The target is a bacterial ACT domain-containing protein.

Target sequence: MPRVKQISAWVADRPGVMGEVADALGQKGVSIRAFMASVLDGRGFLRMVVDKPAAARRALTAHGWEITEDEVVEVTLPDRPGALGEVADRLGAKGINVQYAYVGTAGSAKQVNLYLAVADVAAALRALR

Starting minibinder: MKLSKEFKSKGNTYKIEAEKLDDGKLKLSLFKYDKKKKKFDKPVAVIISKLTEEENDDIMKDFAVNAGDKKVEEEGKKFKKEVFDNLN

This is the structural model for those sequences.
């Protein structure tokens, strides 16, 4: 299971801002594999996993958005009942708290990717081996 | 703890600011002096990441592109030693 880079952006909480971010990435040929949008403290907060993290950072920084990079765990799952629960149970048995999670596209229509934010990526990877 | 470096280029005054955050990440900010407001206003670029020295060089290239001024990359690379000696 790989560790992958998550890119987060703080944006104005206004109509159309998510489209602006997506357009900025698209203009640079960056594909979004997974995306989560929320509002925190009156600001928009976007989390994403992309195919070209350095290019995404460059594109988003050029627009003046505050960018944060984090490591997250990417788990490729069969798209069937119970698969996510098995991963969650393994992490729970090792005392690893999942701070948040989201799903994205995998390389196969029969698979999904799960992205897990954890405090200690190395410990999570060991727990999932 | 914050460190910064100011410099002038092509009639502009820039500041690069580095701050180590509680989680071990570095916050790197590029400012351009606003002559009308007579201060550094909002940063023109901000990156928060856990950086190696090599990744810092890449960020300074990105800042230079944002500013349209290669001097930003040059000064950012000079600043790198101070950042990593004092914040790592």
């Amino acid at each position: 299971m790989p560790r992958v880079k998550q890119i987060s952006a703080w944006v104005a909480d206004r109509p159309g801002v998510m489209g602006e971010v997506a357009d900025a990435l698209g203009q640079k040929g960056v594909s979004i594999r997974a995306f989560m949008a929320s509002v925190l403290d009156g600001r928009g907060f976007l989390r994403m996993v992309v195919d070209k993290p350095a290019a995404a950072r460059r594109a988003l920084t050029a627009h003046g958005w505050e960018i944060t990079e984090d490591e997250v765990v990417e788990v490729t799952l069969p798209d069937r009942p119970g698969a996510l629960g098995e991963v969650a149970d393994r992490l729970g048995a090792k005392g690893i708290n999942v701070q948040y999670a989201y799903v994205g596209t995998a390389g196969s229509a029969k698979q999904v990717n799960l992205y897990l934010a954890v405090a200690d990526v190395a410990a999570a990877l060991r727990a999932l081996r | 703890m914050k460190l910064s470096k100011e410099f002038k280029s092509k009639g502009n005054t820039y500041k690069i600011e580095a701050e180590k955050l509680d989680d071990g990440k570095l916050k790197l900010s590029l400012f351009k002096y606003d002559k009308k407001k007579k201060k550094f206003d909002k940063p023109v670029a901000v990156i928060i990441s856990k950086l190696t020295e090599e990744e810092n060089d890449d960020i300074m290239k990105d800042f230079a592109v944002n500013a349209g001024d290669k001097k930003v990359e040059e000064e950012g690379k000079k600043f790198k030693k101070e950042v990593f000696d004092n914040l790592n």

All structures and binding effects described here were computed, and however plausible they seem, none was measured.

## Variant 1

I47->L + D62->N gave a large predicted loss, leaving the starting design as the reference. Binder I47, on strand 4, had rested against target R57 and T61, while D62, on helix 1, had formed salt bridges with target R57 and R58. The variant could not be placed reliably. Losing the negative charge was a plausible cause, although the leucine may have contributed.

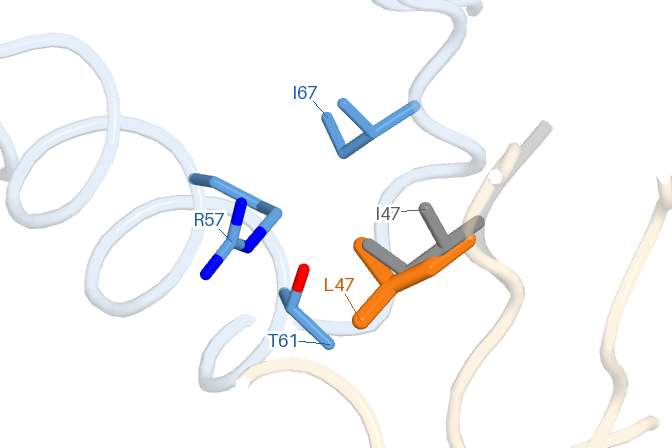
I47->L laid onto the earlier pose near target R57, T61 and I67, with the old side chain gray, the new one orange and target residues blue. Throughout, dashed lines are the polar contacts of just the one model drawn; a bond that most other predictions lack is treated as absent in the text.

## Variant 2

L28->F brought a predicted gain and became the reference. Neither side chain at this strand 3 position made lasting contact with the target, but binder V65 now leaned on target R58. The larger ring may have adjusted the binder's internal packing.

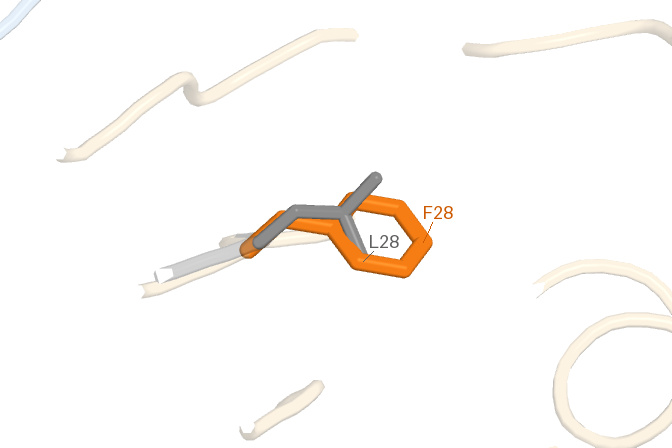
L28->F, with no target residue near enough to draw.

## Variant 3

With V44->T came a predicted gain, and the edit was kept. Threonine resembles valine in shape but carries a hydroxyl group. Both merely grazed target G64 from strand 4, so the contacts did not explain the gain.

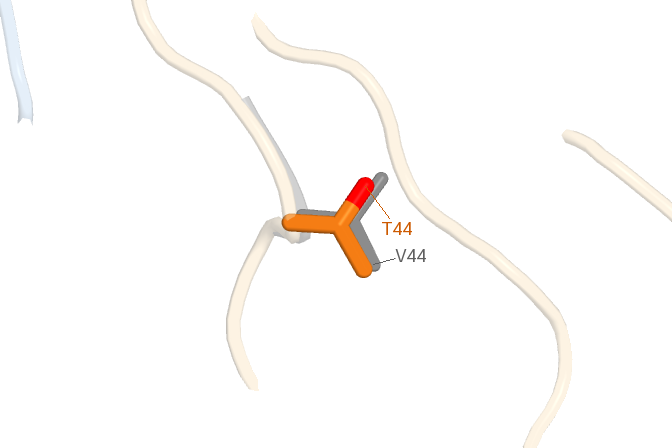
V44->T, with no target residue in drawing range.

## Variant 4

I47->L + D62->T resulted in a predicted loss. Binder L47 touched target R57 and I67, and T62 lay against target R58, T61 and A62, without aspartate's salt bridges. Binder E55 and D58 paired with R57 instead, but V65 and N66 lost their hold on target R58 and T61. The substitute pairings apparently did not make up for the rest.

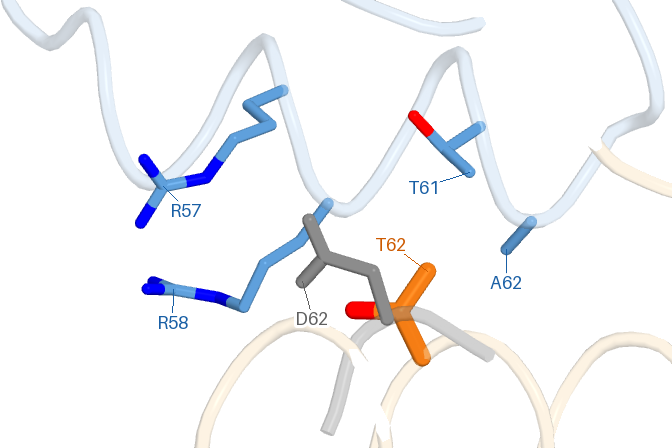
D62->T beside target R57, R58, T61 and A62.

## Variant 5

I47->T alone produced a predicted loss. The smaller, more polar side chain only brushed target R57, T61 and I67, where isoleucine had sat firmly against the first two. Binder F63 gained contact with T61, yet this pose seemed to need the nonpolar bulk at 47.

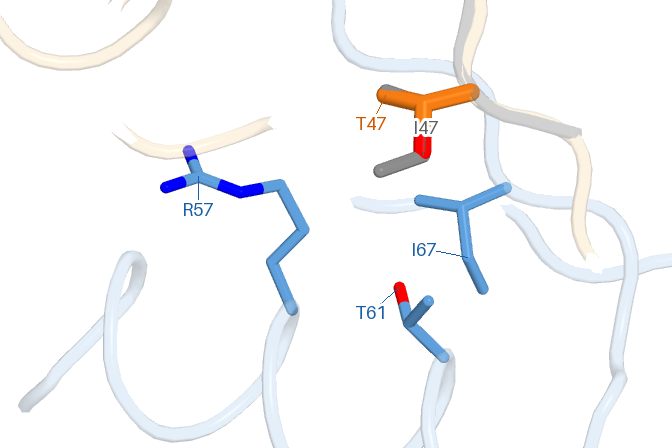
I47->T near target R57, T61 and I67.

## Variant 6

The outcome of K25->Y was a predicted loss. On strand 3, the lysine had formed a salt bridge with target D70. Tyrosine lay against D70 and hydrogen-bonded to it, and binder D58 gained a hydrogen bond with target R57. This exposed carboxylate probably preferred a charged partner to a neutral ring.

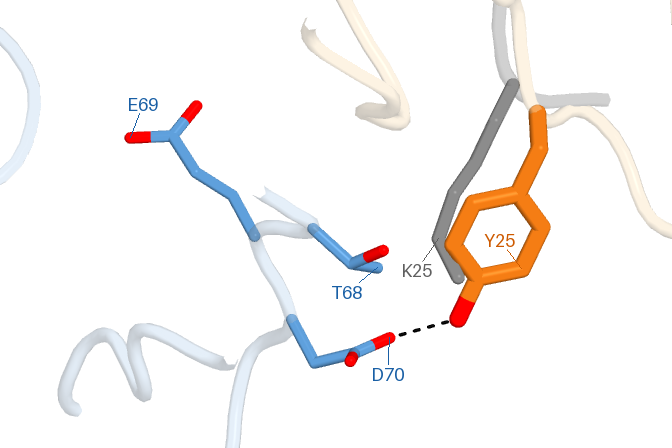
K25->Y beside target T68, E69 and D70.

## Variant 7

E6->T + L26->F yielded a predicted gain, and both edits entered the reference. These positions, on strands 1 and 3, had no persistent target contact before or after. Binder D62 added a hydrogen bond to the backbone of target R58, while N66 stopped pressing against target T61. The benefit was presumably indirect and could not be assigned to either edit.

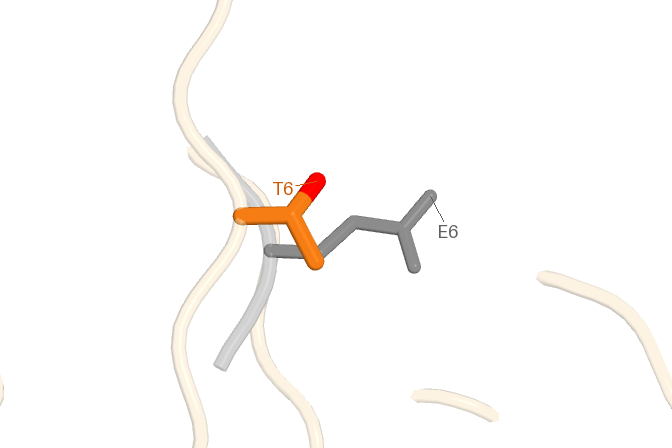
E6->T, with no target residue close enough to show.

## Variant 8

I47->T, made on the updated reference, led to a predicted loss. Threonine touched target I67 instead of R57 and T61. Binder F63 again met T61, and D62 lost its new hydrogen bond to the backbone of target R58. As before, the smaller residue seemed a poor fit against the target helix.

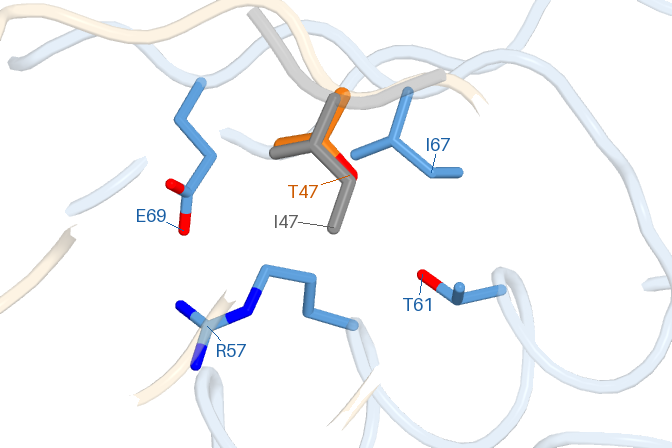
I47->T among target R57, T61, I67 and E69.

## Variant 9

For I59->Q + D62->E, the predicted loss was large, and no dependable binding mode emerged. Binder I59 had supplied a nonpolar surface for target R57, and D62 had engaged both target arginines. Glutamate preserved the charge but lengthened its reach, while glutamine made position 59 polar. Either could have disturbed the fit of helix 1.

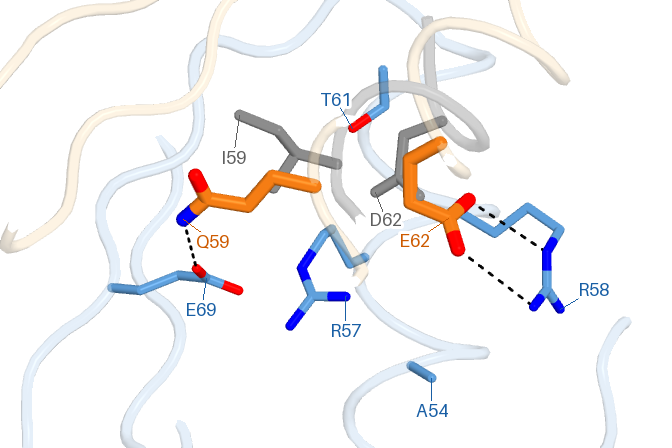
D62->E and I59->Q with target A54, R57, R58, T61 and E69.

## Variant 10

P43->K + I47->T gave a predicted gain and became the reference. The pose shifted, and T47 left target R57 and T61 to lie against T68, pairing its backbone with I67 and E69 as binder I48 had done. Binder V46 and I48 gave up their backbone bonds to I67, consistent with strand 4 sliding by one residue. Binder K27 and K42 gained salt bridges with target E66, and T44 settled against target T61.

K43 itself only skimmed target G64, yet it was all that distinguished this variant from variant 8. Proline has no backbone NH and restricts the chain, so replacing it may have allowed a strand alignment that suited threonine at 47.

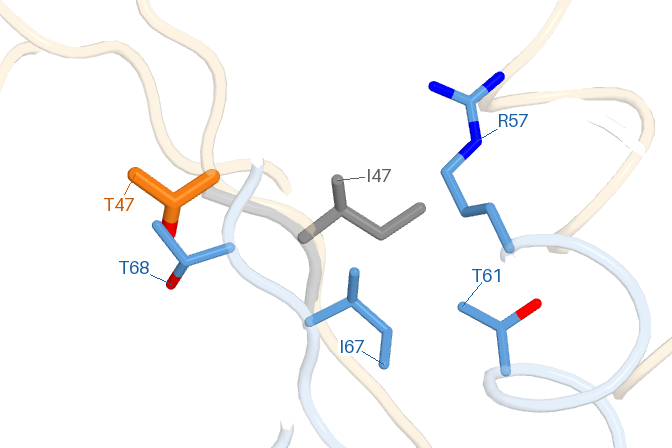
I47->T with target R57, T61, I67 and T68.

## Variant 11

K27->M + T44->V caused a large predicted loss, with no reliable placement on the target. Methionine removed the charge that had paired with target E66. Binder T44 had nestled against target T61 and G64 and hydrogen-bonded to the backbone of W65, a bond that probably needed its hydroxyl. Their separate costs remained unknown.

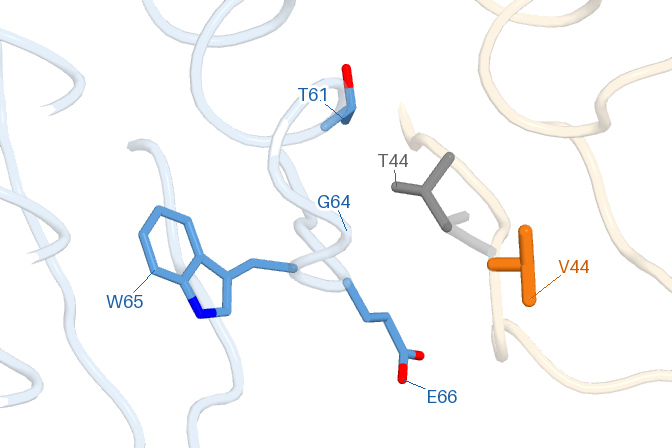
T44->V near target T61, G64, W65 and E66.

## Variant 12

A large predicted loss followed K27->F + D62->N, and the pose became uncertain. The edits neutralized the binder's partners for target E66 on one side and R57 and R58 on the other. Neither an aromatic ring nor an amide can form a salt bridge, which plausibly left the binder poorly anchored.

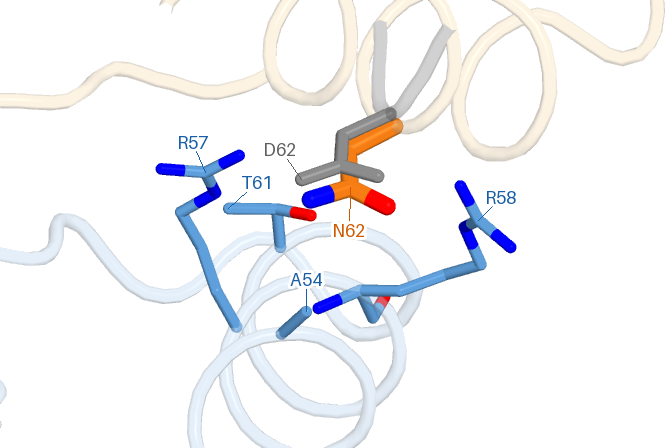
D62->N laid onto the earlier pose near target A54, R57, R58 and T61.

## Variant 13

D58->N + D62->A also showed a large predicted loss, again without a trustworthy pose. Binder D58 had made only glancing contact with target R57, whereas D62 had bridged R57 and R58. D62 was therefore the likelier source of the loss, though both edits stripped negative charge from helix 1.

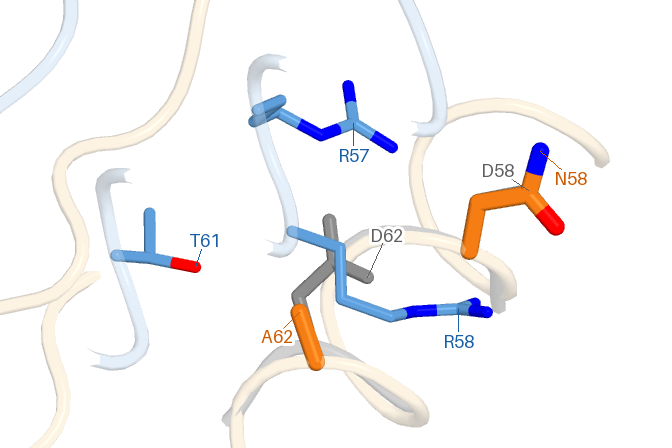
D62->A and D58->N laid onto the earlier pose near target R57, R58 and T61.

## Variant 14

T44->L + D62->E ended in a predicted loss. Leucine retained contact with target T61 and G64 but not the hydrogen bond to W65. Glutamate kept the salt bridge to target R57 and hydrogen-bonded to T61, but lost the bridge to R58. Binder V65 and N66 also gave up their interactions with R58 and the T61 backbone, suggesting that the longer side chains had nudged helix 1.

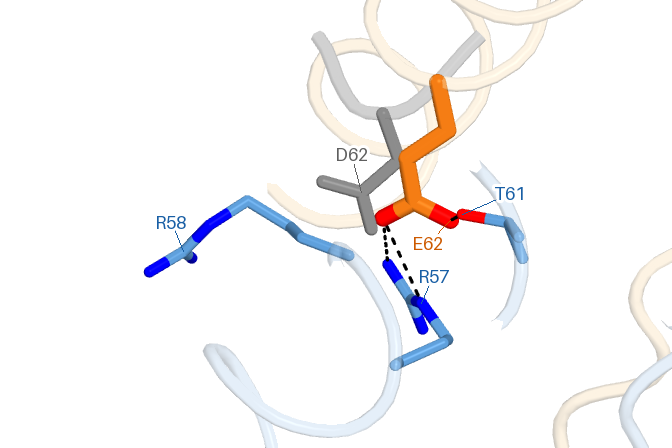
D62->E beside target R57, R58 and T61.

## Variant 15

K61->E incurred a large predicted loss. On helix 1, the lysine had scarcely reached target R58, and glutamate formed a salt bridge with it. However, binder E55 lost its bridge to target R57, and V65 lost contact with R58. The new pair may have come at the expense of the helix's overall fit, though the contacts hardly explained so steep a drop.

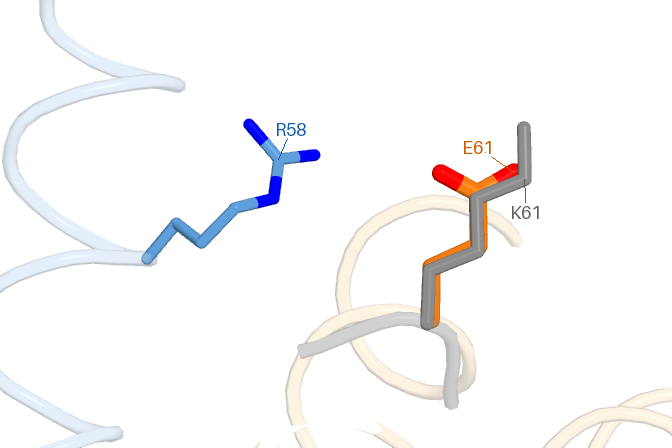
K61->E beside target R58.

## Variant 16

D62->Q by itself meant a large predicted loss, and the complex could not be modelled with confidence. Glutamine is both neutral and longer than aspartate, and it cannot form the salt bridges to target R57 and R58. This variant isolated position 62 and supported the inference that its short acidic side chain anchored the helix.

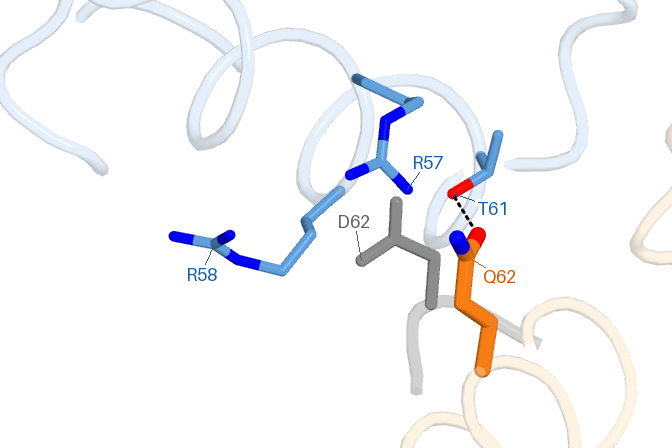
D62->Q near target R57, R58 and T61.

## Variant 17

S49->P + K61->E delivered a predicted gain, and both edits were kept. In the loop after strand 4, serine had only brushed target E69 and D70, whereas proline sat against E69. Binder E61 again paired with target R58, this time without costing the E55 and V65 contacts. The proline alone separated this variant from variant 15, perhaps by stiffening the loop leading to helix 1. Whether E61 added anything alongside it was not tested.

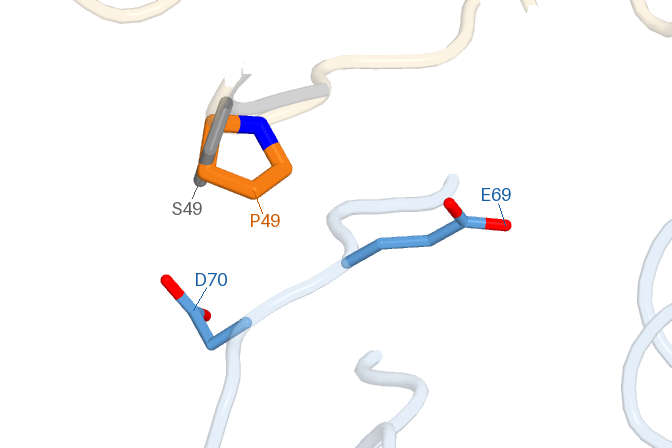
S49->P beside target E69 and D70.

## What the predictions favor

Variant 17 was the best design, with a confidently modelled interface and a large predicted gain over the start. It carried E6->T + L26->F + L28->F + P43->K + V44->T + I47->T + S49->P + K61->E.

Final sequence: MKLSKTFKSKGNTYKIEAEKLDDGKFKFSLFKYDKKKKKFDKKTAVTIPKLTEEENDDIMEDFAVNAGDKKVEEEGKKFKKEVFDNLN

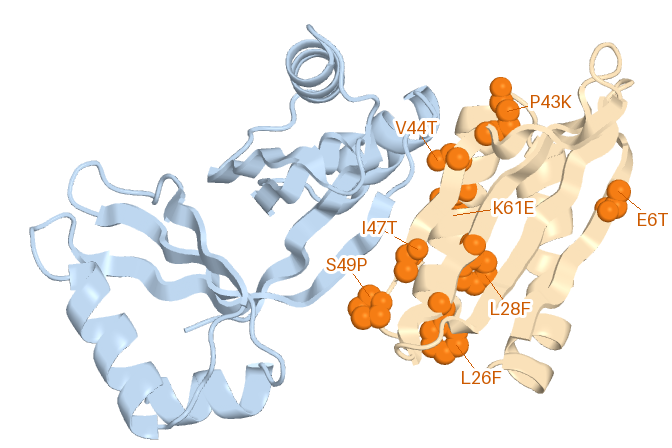
The final complex, with the target pale blue, the binder pale orange and side chains that differ from the start as orange spheres.

The predictions favored a binder strand paired with the target's exposed strand, through the backbones of binder A45 and T47 and target I67 and E69. Threonine suited 47 only in the shifted alignment, reached once P43 was replaced. Around that strand, they favored a small hydroxyl-bearing residue at 44 near target T61 and W65, nonpolar V46 against target R57, and I48 and P49 against target E69.

Complementary charges flanked the strand. Binder lysines suited the acidic patch, with K25 facing target D70 and K27 and K42 facing E66. Target R57 and R58 called for acids on helix 1, above all aspartate at 62, accompanied by E55, while V65 and N66 held target R58 and T61.

The changes to avoid were replacing D62, even with glutamate, neutralizing K25 or K27, making 44 nonpolar, and introducing E61 without P49. Several of these were tested only in combination, but each appeared solely in variants with a predicted loss.